Biochemist: The target is 4a-hydroxytetrahydrobiopterin dehydratase from Bacteroidota, with this sequence: MAWNETSTSMVREFQFPDFRTAMTFLNRVADLAEDQGHHPEIFNVYGRVRLTLTTHDAGNTVTSKDRRLAAAIDALTES

The starting design is a 67-residue minibinder: SKIEKLYKEALKTKDRKKFNAILNKMTDIIDEAEKNGGLSGEFVVTEEDKEIAYEALKEFVRKFIQQ

Structure prediction before any mutation:
């Protein structure tokens, strides 16, 4: 699945087999977020994850920081 | 291009912090170009440059995140 982008956010949903698998993914996302100094909104219930990217400092809009983090998350799921 | 040189530099390092710093430089260049009609300083940032930056990011993920 691809990111759904609006003027205010980029959103992508993920489905994992179970909670532990979702948490492994989320810990890797956390590593990327810390490396980039830019962090997503995270929703998780069981194996379901929804990541929402926006830049609050830019008036809650999508910026290159969001696109950069999205690209890293994509690379994580594509390998 | 400058992005190409940075990519080659990133491939030489085994240090996560150095690799990430190089990625940040690449992204800063691309971000500046997006704001400035395709230019970062005097350099034109092409679609190929953006592809190279993404390849660098994939390499970072494989080396340091997906251990």
């Amino acid at each position: 699945m691809a990111w759904n982008e609006t003027s205010t956010s980029m959103v992508r949903e993920f489905q994992f087999p179970d909670f532990r698998t979702a948490m492994t993914f989320l810990n890797r996302v956390a590593d990327l977020a810390e490396d980039q100094g830019h962090h997503p909104e995270i929703f998780n219930v069981y194996g379901r994850v929804r990541l929402t990217l926006t830049t609050h400092d830019a008036g809650n809009t999508v910026t290159s920081k969001d696109r950069r983090l999205a690209a890293a998350i994509d690379a994580l799921t594509e390998s | 291009s400058k992005i190409e040189k940075l990519y080659k530099e990133a491939l030489k390092t085994k240090d996560r912090k150095k690799f990430n710093a190089i990625l940040n430089k690449m992204t800063d260049i691309i971000d500046e170009a997006e704001k400035n009609g395709g230019l970062s300083g005097e350099f034109v940032v092409t679609e190929e440059d953006k592809e190279i930056a993404y390849e660098a990011l994939k390499e970072f993920v494989r080396k340091f995140i997906q251990q």

Structural biologist: Every structure and binding effect we discuss is a computational prediction, not a measurement.

Biochemist: Should I expect Y54M, in the binder's third helix, to boost binding?

Structural biologist: No, expect about the same binding. Tyrosine rests against target A71 and hydrogen-bonds to target E78. Methionine keeps the packing and gives up the bond, which suggests that the bond adds little. The starting design remains the incumbent.

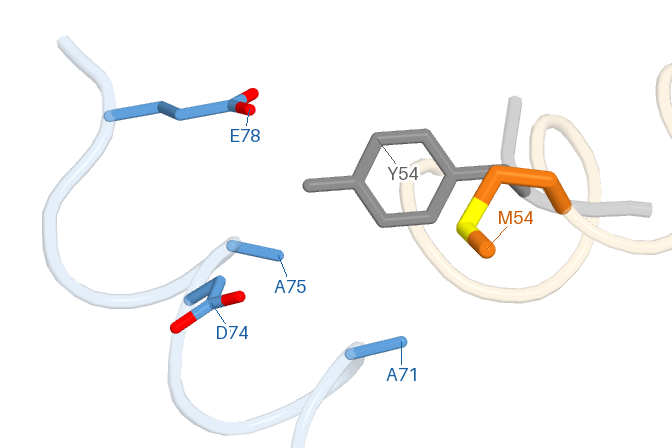
Y54M beside target A71, D74, A75 and E78, with the old side chain gray, the new one orange and target residues blue. Throughout, dashed lines are the polar contacts of just the one model drawn; only those that persist from model to model count as bonds in the text.

Biochemist: Is L57Y, in the same helix, predicted to make a better binder than the incumbent?

Structural biologist: Yes, it is predicted to be far better. Leucine lies against target A71 and A72, whereas tyrosine lies against R68 and A71. An aromatic ring offers a broad surface for arginine's long side chain, which may explain the gain. Binder T27 also picks up contacts with target S64 and K65, though a few contacts elsewhere go. This design becomes the incumbent.

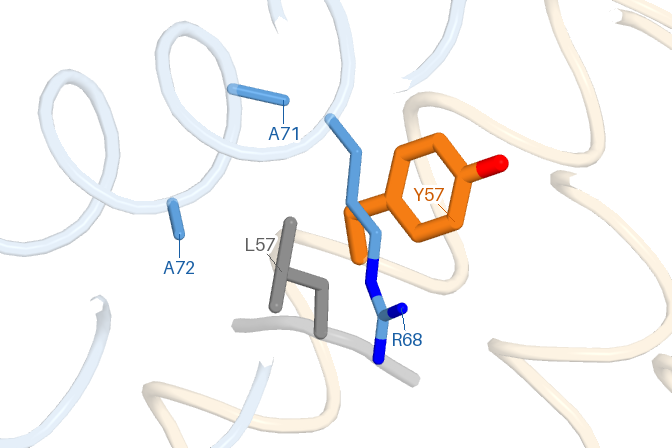
L57Y with target R68, A71 and A72.

Biochemist: What is the effect of I30L, in the second helix?

Structural biologist: Positive, by prediction, so it is carried forward. Isoleucine sits against target S64, while leucine only grazes it. Elsewhere the binder gains packing against target R28, L32 and R67, but its Y54 comes off target A71, and hydrogen bonds to target S64 and D74 are lost. These exchanges don't clearly explain the improvement.

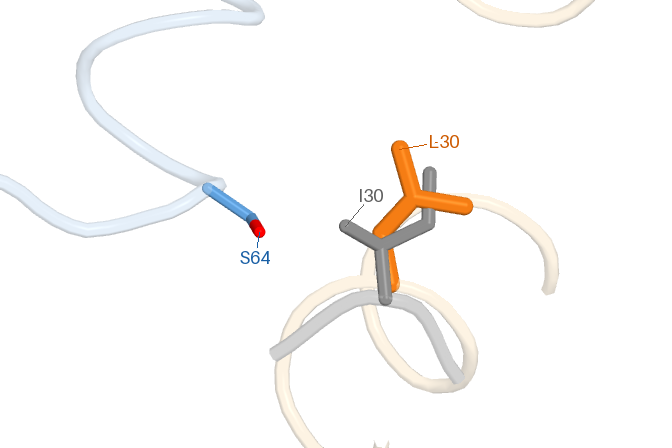
I30L with target S64.

Biochemist: Is modelled binding preserved, improved or reduced following D31M, at the next binder position?

Structural biologist: Improved, in the model. Aspartate makes only a backbone hydrogen bond to target S64, whereas methionine lies across target T63, S64 and K65. Binder L30 and E34 also settle against this patch, although E34 loses a salt bridge to target R67. A flexible, nonpolar chain probably covers the carbon portions of these polar residues better than a short, charged one. The incumbent now carries L57Y, I30L and D31M.

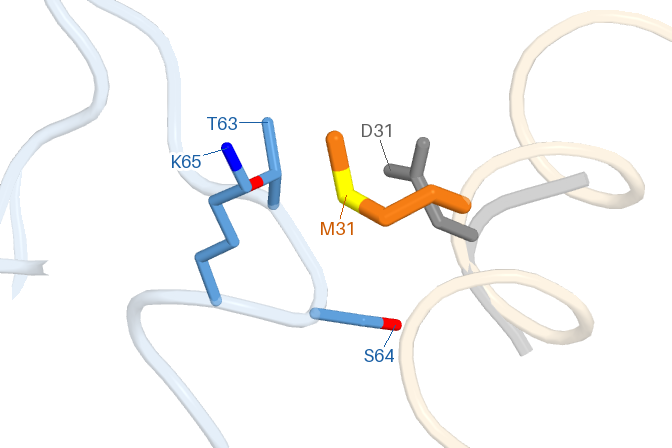
D31M with target T63, S64 and K65.

Biochemist: Is weaker binding predicted with F60Y, in the third helix?

Structural biologist: No, comparable binding is expected. Phenylalanine leans on target D35, and tyrosine, with its added hydroxyl, hydrogen-bonds to it instead. The trade appears even, perhaps because both polar groups must shed water to pair. The incumbent stays.

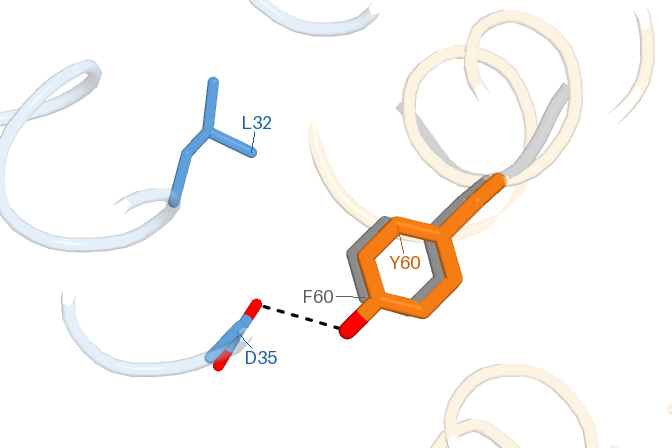
F60Y with target L32 and D35.

Biochemist: Should I expect a boost from R62N, further along that helix?

Structural biologist: No, expect no real change. Arginine forms a salt bridge with target E78, while the shorter, neutral asparagine just brushes target A75. The bridge seems dispensable, as solvent-exposed ones often are. The mutation is not kept.

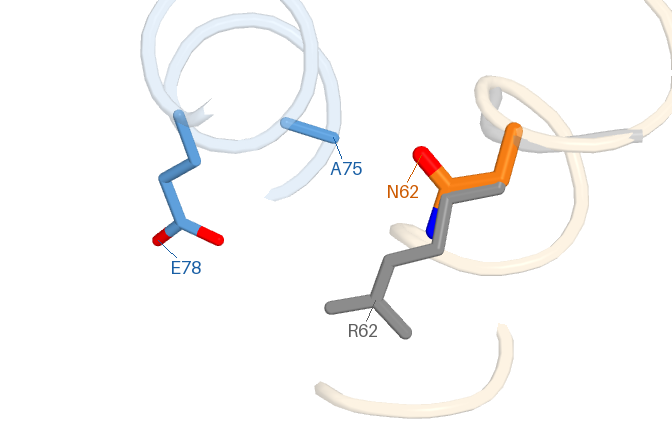
R62N with target A75 and E78.

Biochemist: Is the design with K58L, also in the third helix, expected to be a better binder than the incumbent?

Structural biologist: No, it is predicted to be poorer, so lysine stays. Both side chains contact target A71 and A75, but leucine cannot keep the salt bridge to target E78. Binder Y54 also loses a hydrogen bond to target D74. This design alone cannot tell us whether those losses or leucine's shape are responsible.

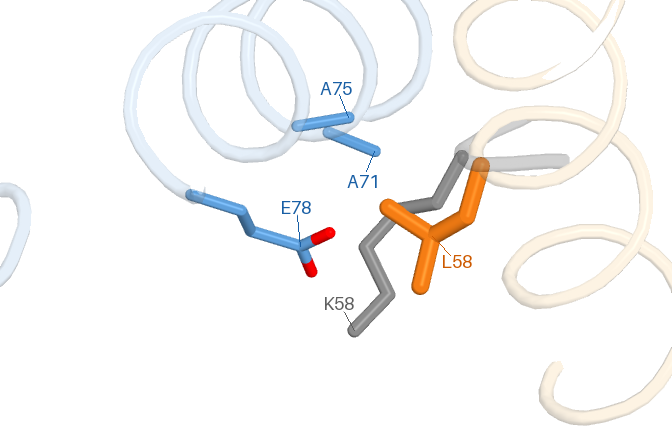
K58L with target A71, A75 and E78.

Biochemist: What does N20F, in the second helix, do to predicted binding?

Structural biologist: Neutral is the prediction. Asparagine rests on target D35 and hydrogen-bonds to its backbone and to target R68. Phenylalanine replaces those bonds with packing across target D35 and Q36, while binder T27 takes up a bond to R68. These gains may offset the losses, and the incumbent stands.

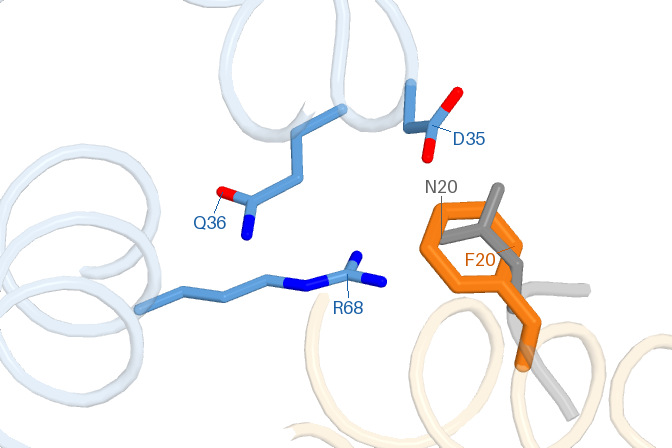
N20F with target D35, Q36 and R68.

Biochemist: Does R62P, back in the third helix, preserve, improve or reduce computed binding?

Structural biologist: Predicted binding is preserved. The bridge to target E78 disappears again, and proline finds no lasting contact, though binder F60 and I65 gain packing against target L32 and R28, respectively. Proline usually disrupts helices, but may be tolerated this near the chain's end. Arginine is retained.

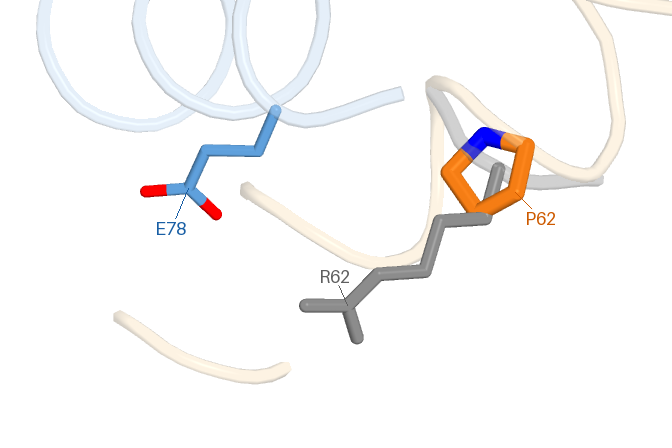
R62P with target E78.

Biochemist: Is the design with V61H, one position earlier, predicted to bind less well than the incumbent?

Structural biologist: Yes, far weaker binding is predicted. Valine nestles among target A72, A75 and L76, all nonpolar. Histidine touches L32, A75 and L76 instead, and binder N20 loses its bond to the backbone of target D35. A larger, polar ring probably fits this hydrophobic patch badly, so valine stays.

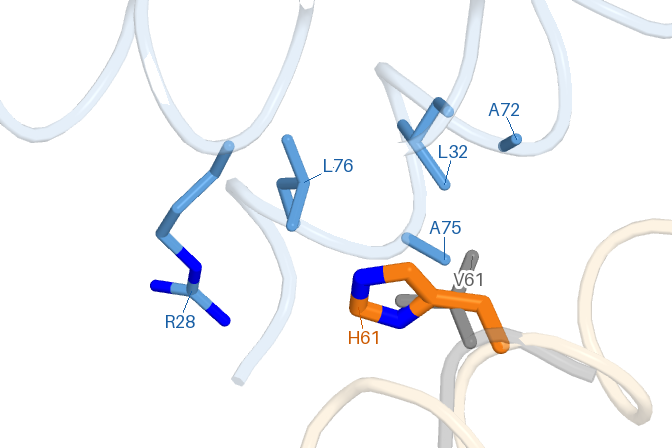
V61H with target R28, L32, A72, A75 and L76.

Biochemist: Is N24S, in the second helix, expected to boost binding?

Structural biologist: No, expect little difference. Serine hydrogen-bonds to target R68 just as asparagine does, and the backbone of binder N20 adds a bond to that arginine. Either small polar side chain seems to serve, and the incumbent is unchanged.

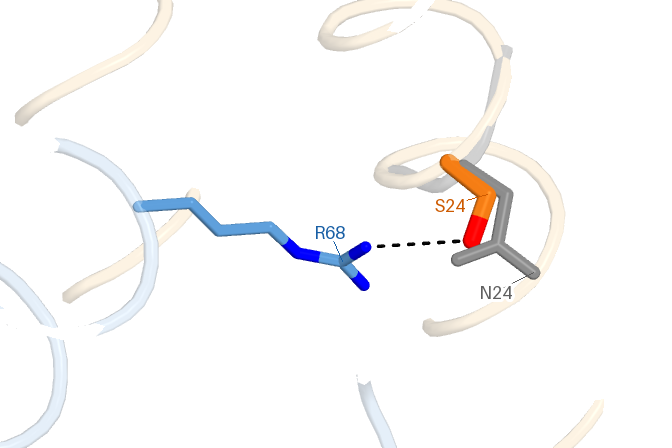
N24S with target R68.

Biochemist: Is Y57D, in the third helix, predicted to give a better binder?

Structural biologist: No, the prediction is a poorer one. Tyrosine covers target R68 and A71. Aspartate still touches R68, and even adds a salt bridge to it and a hydrogen bond to target Q36, but it leaves A71. Binder Y54 also loses its hold on target A71 and D74, and binder K58 its bridge to target E78. Broad packing seems more valuable here than matching charge, and tyrosine stays.

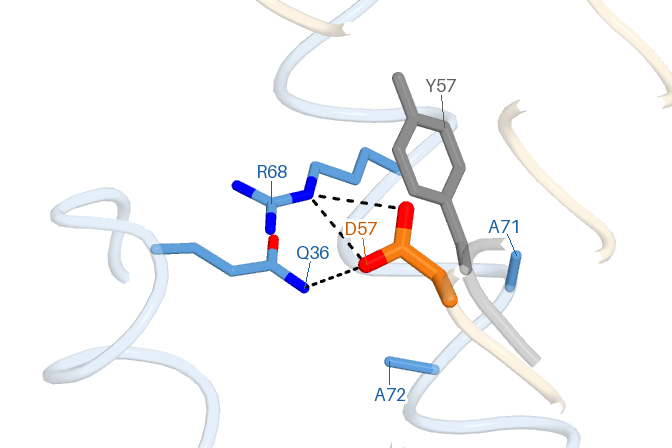
Y57D with target Q36, R68, A71 and A72.

Biochemist: What is the effect of R16K, in the second helix?

Structural biologist: Neutral, as computed. Lysine keeps the salt bridge that arginine makes with target D35, so either positive side chain appears adequate. The incumbent keeps arginine.

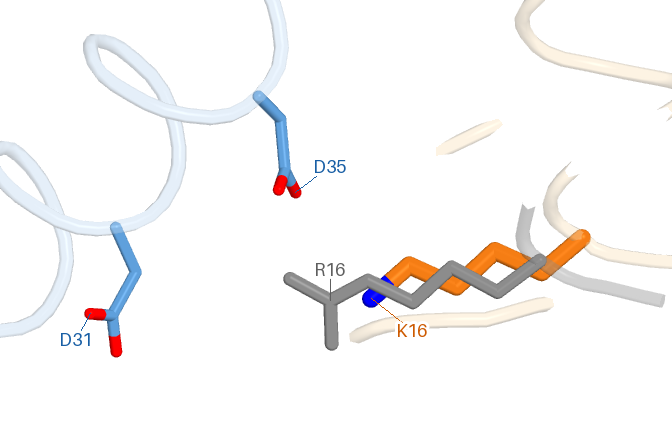
R16K with target D31 and D35.

Biochemist: Is predicted binding preserved, improved or reduced following K58V, in the third helix?

Structural biologist: Preserved, according to the model, and lysine is retained. Valine keeps only the contact with target A75, giving up A71 and the E78 bridge, and binder Y54 loses its bond to target D74. Leucine loses the same polar contacts and fares worse, so those losses alone cannot explain its decline. Shape may matter, or binder I65's new contact with target L76 may compensate here.

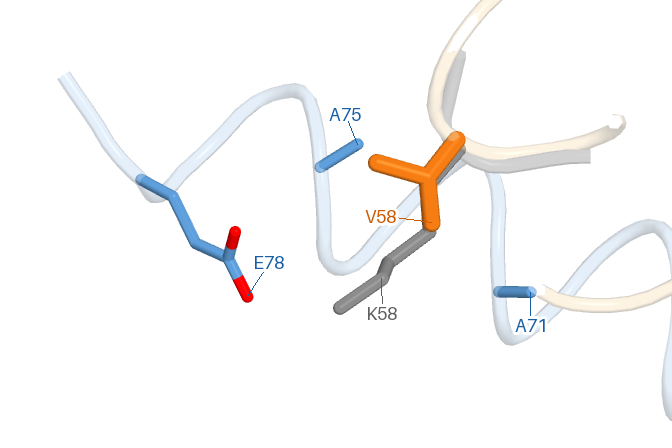
K58V with target A71, A75 and E78.

Biochemist: Would weaker binding be expected from Y54H, a helical turn earlier?

Structural biologist: No, similar binding is expected. In the incumbent, tyrosine rests on target A71 and hydrogen-bonds to target D74. Histidine keeps the packing without the bond, much like methionine in the starting design. The incumbent holds.

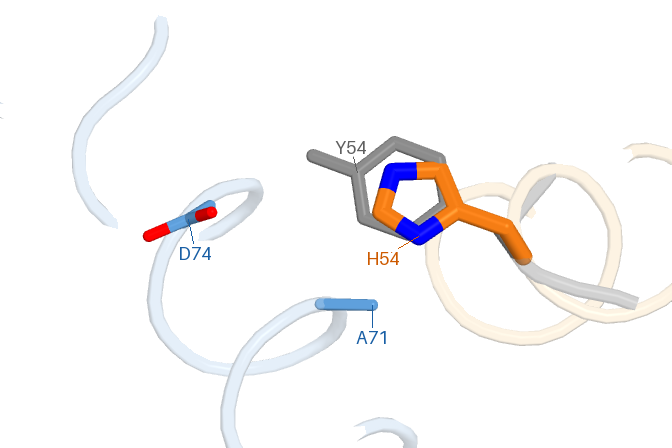
Y54H with target A71 and D74.

Biochemist: Should I expect Y54K, at that same position, to boost binding?

Structural biologist: No, expect a steep decline. Lysine loses target A71 and D74 and finds no stable partner. Binder N20 and N24 also lose their hydrogen bonds to target R68, which now pairs with binder D28. Since methionine and histidine both keep A71 and are tolerated, the likely problem is trading that packing for a charged side chain. Tyrosine stays.

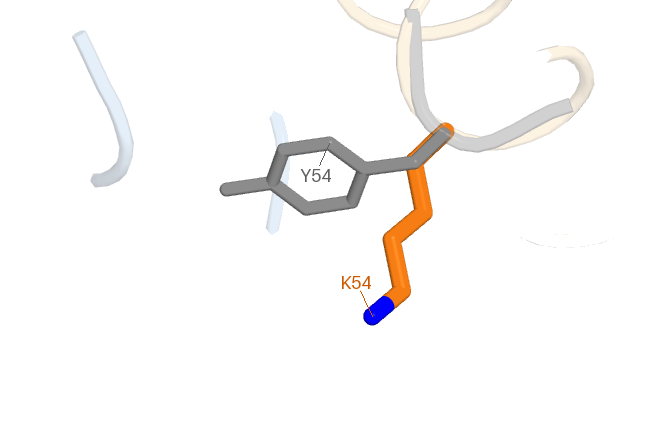
Y54K, with the old binder laid onto the new pose and no target residue drawn.

Biochemist: Is the design with E34D, in the second helix, expected to be a better binder than the incumbent?

Structural biologist: No, they are predicted to be on par. Glutamate lies against target T63 and S64 and hydrogen-bonds to both the side chain and backbone of S64. The shorter aspartate keeps only the side-chain bond, and binder L30 slips off S64. The extra reach seems to add little, and the incumbent remains.

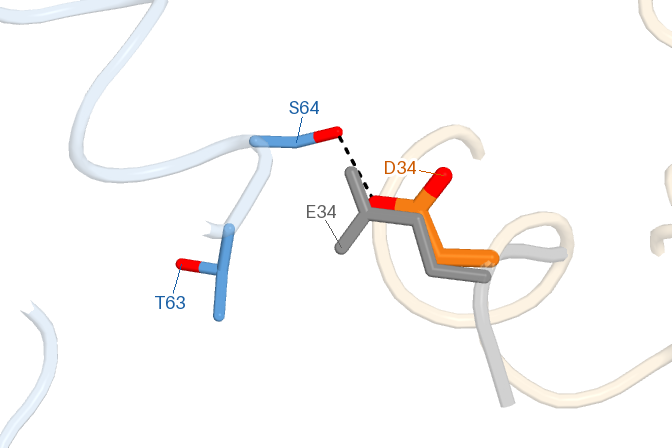
E34D with target T63 and S64.

Biochemist: Which design is best overall?

Structural biologist: The one carrying L57Y, I30L and D31M, which has a confidently modelled interface and is predicted to bind far better than the start. Its sequence is: SKIEKLYKEALKTKDRKKFNAILNKMTDILMEAEKNGGLSGEFVVTEEDKEIAYEAYKEFVRKFIQQ

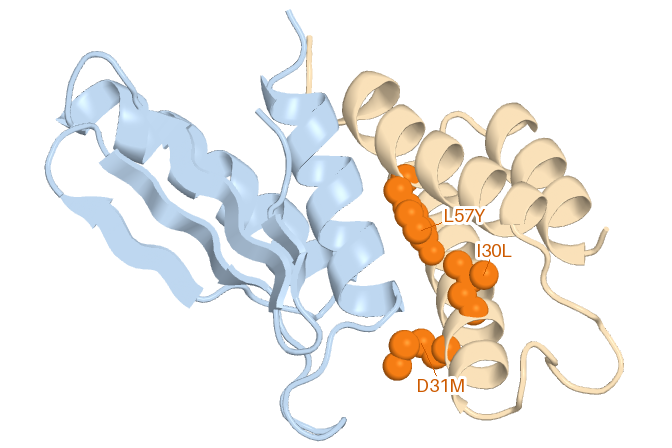
The whole final complex, with the target pale blue, the binder pale orange and the side chains that differ from the start as orange spheres.

Biochemist: What does this target want from a binder?

Structural biologist: The predictions favor close packing from the binder's third helix: tyrosine at 57 against target R68 and A71, a compact nonpolar residue such as valine at 61 against target A72, A75 and L76, and a side chain at 54 that stays on target A71. On the second helix, they favor leucine at 30 and methionine at 31, the latter spanning target T63 to K65.

Polar contacts are more negotiable. Binder positions 16, 20, 24, 34 and 62 each tolerate the replacements tried, as does the aromatic position 60, while 58 accepts lysine or valine. The predictions argue against lysine at 54, aspartate at 57, leucine at 58 and histidine at 61, and more broadly against putting charged or polar groups where the binder needs to cover the target's nonpolar helical face.